# Reading side-chain changes in a minibinder

The target is a bacterial pyrroline-5-carboxylate reductase catalytic N-terminal domain-containing protein.

Target sequence: MRIGIIGSGKVGSTLGKLWAQAGHEVMFSFSRKPERLKILAQQIGSNAQNGTPAEAASFGEAVLFAPNFCLIKEAIAQAGSLADKIVIDTTNPYRWGSDSIVRMVDENISGAEEILKLIPKADLVKAYSSFQPSALLRLAEHSLDQRLAVAIASDYDDAKKIVSSLVEDSGGRPFDLGPLQNARLMEIPGPFSYADDMILDDALERRFQILGY

Starting binder sequence: MEIKIKEYRSGKYYIVIKKGDLVITIQIAKRKDDDGKKYWVITLSFYNRKTKKFTGVYAIRFEDED

Computed backbone of the complex, before any changes:
């Protein structure tokens, strides 16, 4: 499928590479150094390219949304319309103070829900926010029984099915945390916020412990 | 009150404490920031399964000396 990438830091570039290696077409965007995105696409191969955020938004059947949280409004403004797109939110709405966390949104509202207010016609799916880049980089290297579980949350059932397939194509095993309200559970410092080292059975056990299902 | 403790392959620890509708979780994990600096993080969350609300959340970090 065609996947636009808005936010090409370590998370966006790694997932784009994994999906390109799985046979998807990817377009990287949203960088202060567009030449770096061109080099990245060339290194990946013929199914990767670079463009503006607007070009990536138009290109993608799904759009990976991976900017720094402090840049979400700028990234959306440059993307233009994301209406009727599947949008995969990987962001974490926090910064560190000295030695403690400062959340950038209310502790009982997910960053995903705040992003949806800015793009209300998108089919927003939360995923991958619990993974640090080194765990993502090696996601496809695991044997089938050792593949790492990737939490997803959304109010859009058809979008969750498509994103679950993309998670599988990246080398992960998807598991559902339920509605978009539950995206908060995988955002820092939620109970799934550092869950990038669990096989599926461990993730399902934790989900049962916390949610009862 | 139920208490479950689990160590994962990465050396990460998870502690889950359940008392009625309250679920308390503790995570102890090693992370790396955007500059490659390693640190330990400890999180603590108080989640009510009935209201679906956090009544408290905390995270602290300290540098990894290893």
């Amino acid at each position: 499928m065609r996947i636009g990438i808005i936010g090409s830091g370590k998370v966006g570039s790694t997932l784009g590479k994994l999906w390109a290696q799985a046979g998807h077409e990817v377009m990287f965007s949203f960088s202060r150094k567009p030449e770096r995105l061109k080099i990245l696409a060339q290194q990946i191969g013929s199914n990767a390219q670079n463009g503006t955020p607007a070009e990536a938004a138009s290109f993608g059947e799904a759009v990976l949304f991976a900017p720094n949280f402090c840049l979400i409004k700028e990234a959306i403004a440059q993307a233009g319309s994301l209406a009727d797109k599947i949008v995969i939110d990987t962001t974490n709405p926090y910064r560190w103070g000295s030695d403690s966390i400062v959340r950038m949104v209310d502790e009982n509202i997910s960053g995903a829900e705040e992003i949806l207010k800015l793009i209300p016609k998108a089919d927003l799916v939360k995923a991958y926010s619990s993974f640090q880049p080194s765990a993502l980089l090696r996601l496809a290297e695991h044997s089938l029984d050792q593949r790492l579980a990737v939490a997803i949350a959304s109010d859009y059932d058809d979008a969750k099915k498509i994103v679950s397939s993309l998670v599988e194509d990246s080398g992960g095993r998807p598991f559902d945390l339920g509605p978009l309200q539950n995206a908060r559970l995988m955002e820092i410092p939620g109970p799934f916020s550092y869950a990038d080292d669990m096989i599926l059975d461990d993730a399902l056990e934790r989900r049962f412990q916390i949610l009862g299902y | 009150m139920e208490i479950k403790i689990k160590e994962y392959r990465s050396g990460k620890y998870y502690i889950v404490i359940k008392k009625g509708d309250l679920v308390i979780t503790i995570q102890i994990a090693k992370r790396k920031d955007d500059d490659g600096k390693k640190y330990w993080v400890i999180t603590l969350s108080f989640y009510n399964r009935k209201t679906k609300k956090f009544t408290g959340v905390y995270a602290i970090r300290f540098e990894d000396e290893d």

Every structure and binding effect described here is a computational prediction, not a measurement.

## 1. R31Y+V57A

For binding to the target, is the R31Y+V57A variant an upgrade or a downgrade?

A predicted upgrade. Binder position 31 trades a salt bridge with target D196 for packing and a hydrogen bond with W96, while still touching Y194. A ring plausibly suits these aromatic neighbours, but the binder's smaller A57, which keeps target P189 and leaves E107, may also contribute. This variant becomes the parent sequence, the base for further changes.

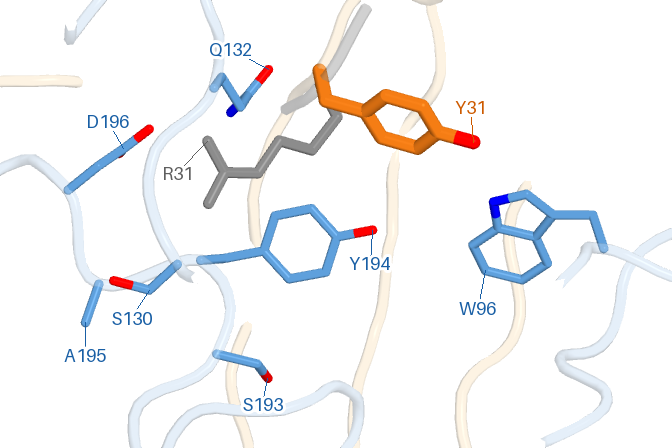
R31Y, with the old side chain gray, the new one orange, and target residues including W96, Y194 and D196 blue. Here and below, any dashes link polar atoms that lie close in one sampled model; some don't hold up in repeat predictions, and the text doesn't count them.

## 2. Y14F+Y58T

What does Y14F+Y58T do to affinity for the target?

It leaves predicted affinity about the same, so the parent sequence stays. Without its hydroxyl, binder position 14 loses a hydrogen bond to target Q209 but adds packing against P191, perhaps an even trade. Binder position 58 only grazes the target either way.

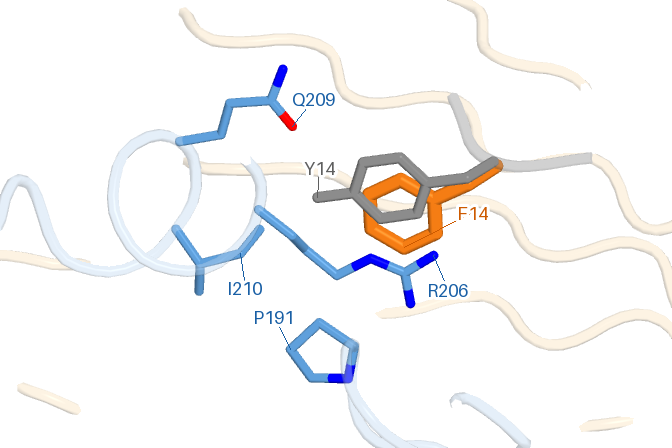
Y14F beside target P191, R206, Q209 and I210.

## 3. K6E+Y31F+Y47D

If the binder carried K6E+Y31F+Y47D, would its binding get stronger?

No, it is predicted to weaken greatly. The binder loses K6's salt bridge to target D202, Y31's hydrogen bond to target W96, and Y47's packing against target L185 and I210. The new carboxylates probably suit neither the acidic patch nor the hydrophobic one.

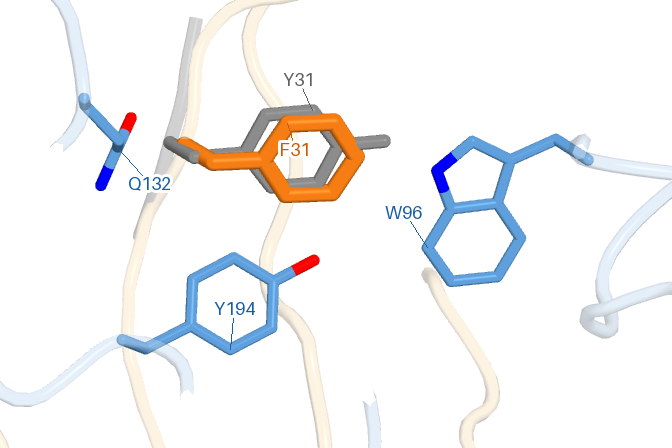
Y31F near target W96, Q132 and Y194.

## 4. Q27G+Y47E+G56N

In which direction does Q27G+Y47E+G56N shift affinity?

Downward; predicted affinity drops sharply. Glycine removes binder Q27's hydrogen bonds to target G190, S193 and R206, and binder E47 no longer reaches target L185. Either loss could matter, whereas binder position 56 remains peripheral.

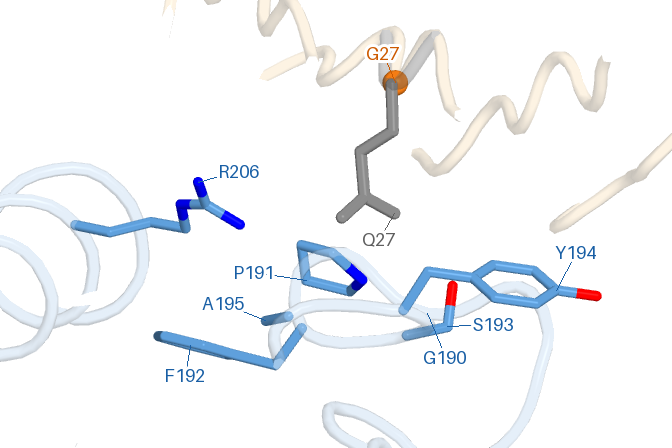
Q27G with target G190, S193 and R206.

## 5. V16L+R61F

Would the V16L+R61F variant bind better or worse than the parent sequence?

Neither; modelled binding is about the same, and neither change is kept. The longer binder L16 reaches target I210 as well as Q209, while binder F61 gives up arginine's contacts with target W96, S98 and D99. Gains and losses may cancel.

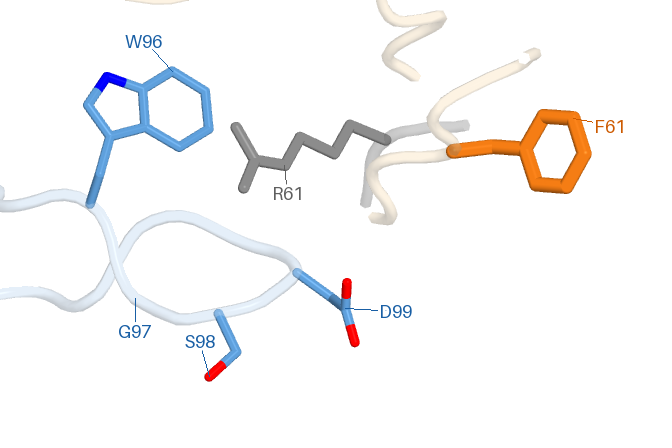
R61F beside target W96, G97, S98 and D99.

## 6. K30A+A59L

Is K30A+A59L an upgrade or a downgrade for binding?

A predicted downgrade. Binder position 30 loses its backbone hydrogen bond to target Q132, and binder position 59 loses its backbone pairing with target I101. Leucine may fit poorly where the two backbones meet, though its effect is not isolated.

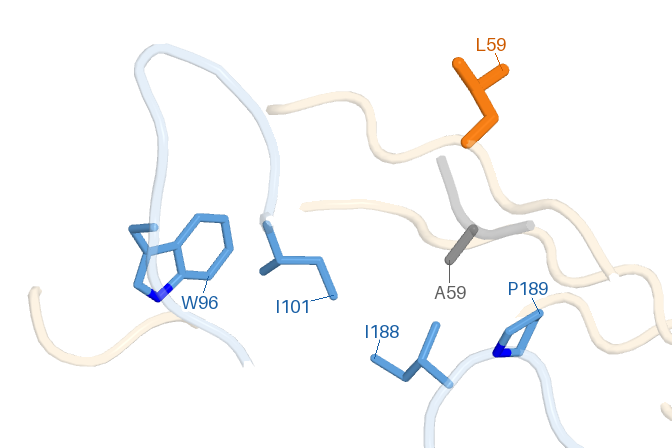
A59L among target W96, I101, I188 and P189.

## 7. S45T+Y58K

What happens to affinity with S45T+Y58K?

Computed affinity hardly moves, and the parent sequence stands. With its extra methyl group, binder T45 rests against target P189 and G190, but binder T43 loses contact with target Y194. Binder position 58 again makes little contact.

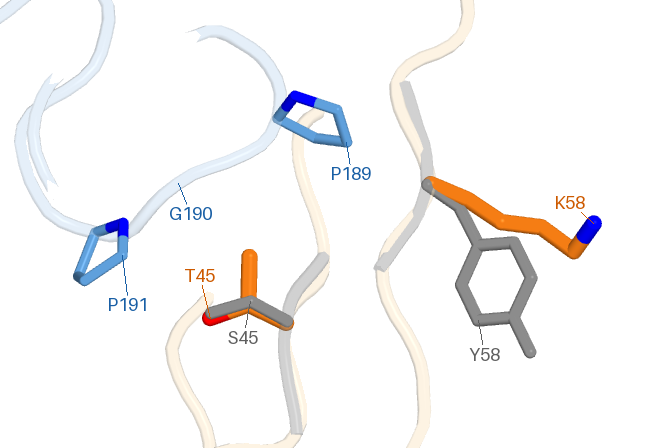
S45T and Y58K with target P189, G190 and P191.

## 8. V41K+R49V+F54E

Would V41K+R49V+F54E strengthen binding?

No, binding is expected to become much weaker. Binder F54 lies across target E107, R184, L185 and P191, whereas glutamate keeps only R184. Its new salt bridge probably cannot replace that broad packing. Binder V49 also draws away from target I210, and binder K41 puts a charge beside target W96 and Y194, although it hydrogen-bonds to the latter.

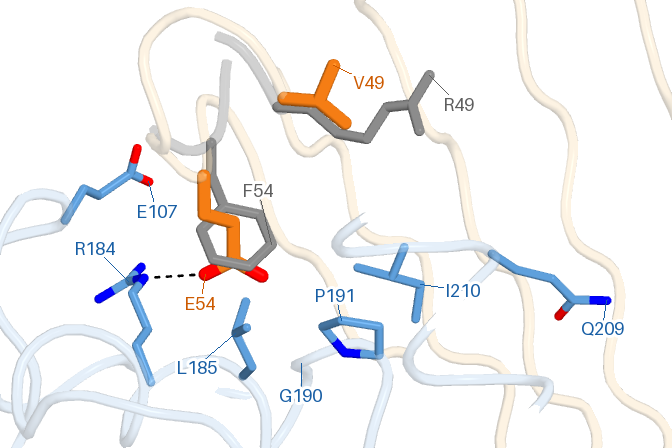
F54E and R49V with target E107, R184, L185, P191 and I210.

## 9. Y14E+Y58H

Which way does Y14E+Y58H move affinity?

Neither way; predicted affinity is roughly unchanged, and the changes are set aside. Binder E14 forms a salt bridge with target R206 as binder Q27 loses its hydrogen bond to that arginine, so one partner may simply replace another. Binder H58 stays on the fringe.

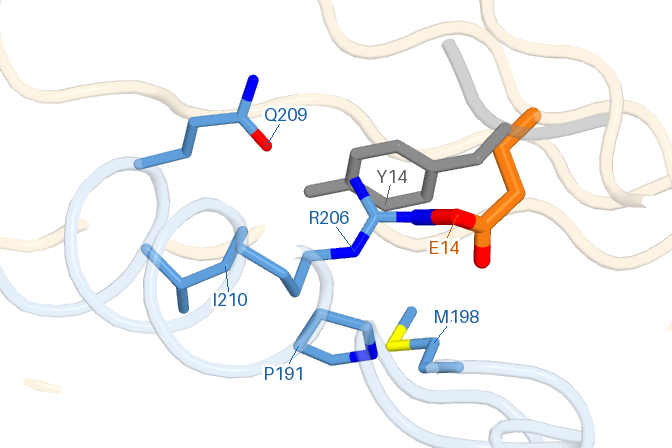
Y14E near target P191, R206 and Q209.

## 10. K12R+A57V+A59R

Does K12R+A57V+A59R bind better or worse than the parent sequence?

Far worse, by prediction. Binder R59 gains hydrogen bonds to target Y94 and Y194, and binder V57 gains one to target E107. Binder position 12 moves its salt bridge from target D196 to D197. These contacts do not explain the drop, though the bulky R59 may disturb binder Y31 and V41, which each lose an interaction with target W96.

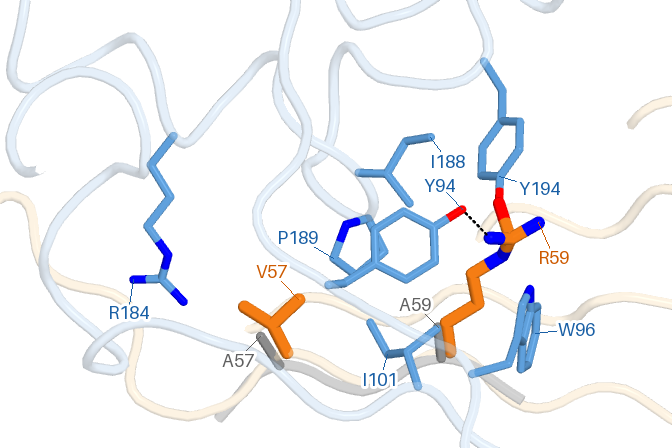
A59R and A57V with target Y94, W96, I101, P189 and Y194.

## 11. S10N+R61V

For binding, is the S10N+R61V variant a step up or a step down?

A large predicted step down. Binder position 10 loses its hydrogen bond to target D197, binder position 61 lets go of target W96, S98 and D99, and binder Y31 leaves target W96. Variant 5 tolerates the same loss at position 61, so the other losses may matter more.

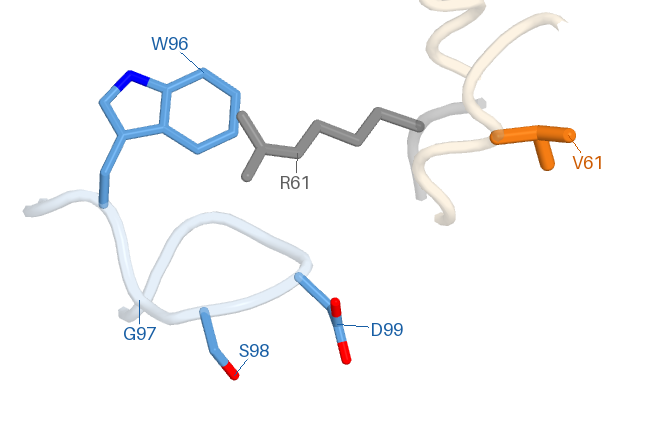
R61V beside target W96, S98 and D99.

## 12. K4Y+V16L+Y47K

What does K4Y+V16L+Y47K do to affinity?

It reduces predicted affinity. Binder K47 keeps target L185 but loses I210, which binder L16 now touches. Since V16L is tolerated in variant 5 and binder position 4 only brushes the target, losing the ring at 47 is the likeliest cause, though unproven.

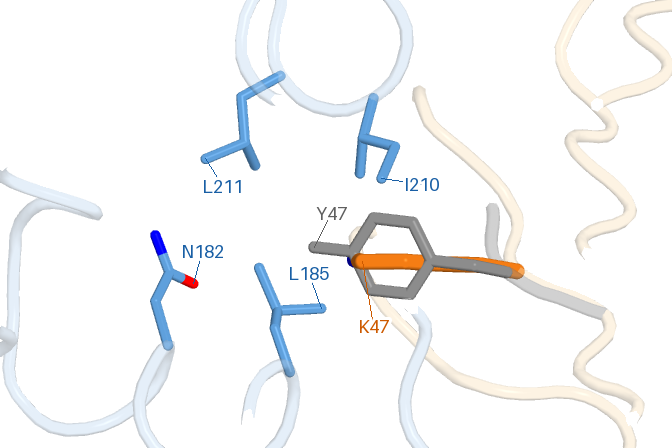
Y47K near target L185, I210 and L211.

## 13. K6R+R49F+R61L

With K6R+R49F+R61L, would the binder hold the target more tightly?

No, modelled binding weakens. Binder R6 adds a salt bridge to target E205, but binder F49 scarcely reaches target I210 and binder L61 makes no lasting contact. Binder Y31 again separates from target W96, which may add to the cost.

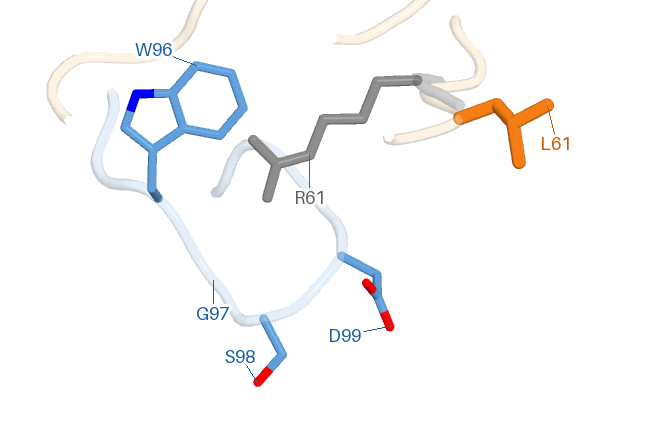
R61L alongside target W96, S98 and D99.

## 14. Y14F+A29P+S45T

In which direction does Y14F+A29P+S45T shift affinity?

Upward; predicted affinity rises, and this variant becomes the parent sequence. Binder P29 meets target Y194, where alanine has no stable contact. Binder F14 exchanges its hydrogen bond to target Q209 for packing against P191 and I210, and binder T45 settles on target P189 and G190. Y14F and S45T each appear in a neutral variant, so the gain may come from the proline or from the combination.

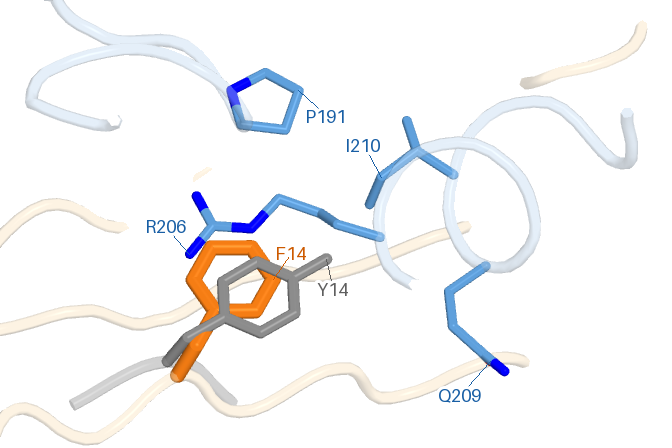
Y14F among target P191, R206, Q209 and I210.

## 15. K6D+R9T+K12P

Would K6D+R9T+K12P bind better or worse than the new parent sequence?

Worse, as computed. The binder loses K6's salt bridges to target D202 and E205, R9's hydrogen bond to target Q146, and K12's salt bridge to target D197. Stripping away positive charge probably suits this acidic surface poorly, especially with binder D6 now close to target E205.

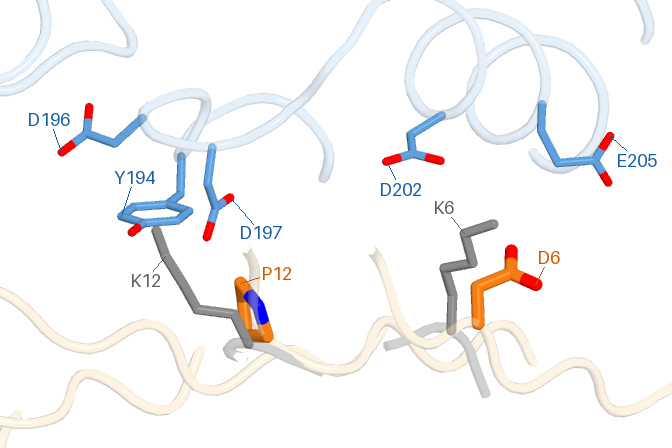
K12P and K6D with target Y194, D197, D202 and E205.

## What this target wants from a binder

The best design carries Y14F+A29P+R31Y+S45T+V57A, from variants 1 and 14, and is predicted to bind far better than the start.

Final binder sequence: MEIKIKEYRSGKYFIVIKKGDLVITIQIPKYKDDDGKKYWVITLTFYNRKTKKFTGAYAIRFEDED

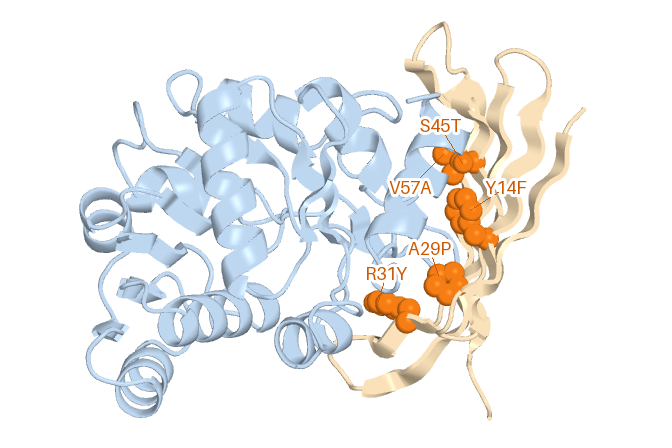
The final complex, with the target pale blue, the binder pale orange, and side chains that differ from the start as orange spheres.

The predictions favor aromatic and compact side chains over the target's nonpolar patches. Binder P29, Y31 and V41 cover target W96 and Y194, binder Y47 and F54 meet target L185, and binder F14, T45 and A57 line target P189 to P191. They also favor positive charge at binder positions 6 and 12, opposite target D202, E205 and D197, along with hydrogen bonds from binder S10 and Q27. A small binder A59 appears to suit the backbone pairing with target I101.

Binder positions 14 and 58 tolerate varied chemistry. The predictions argue against charge at binder 47 or 54, acid at 6, glycine at 27 and bulk at 59, and replacing binder R61 is risky. Because every variant combines changes, each of these single-position preferences remains an inference.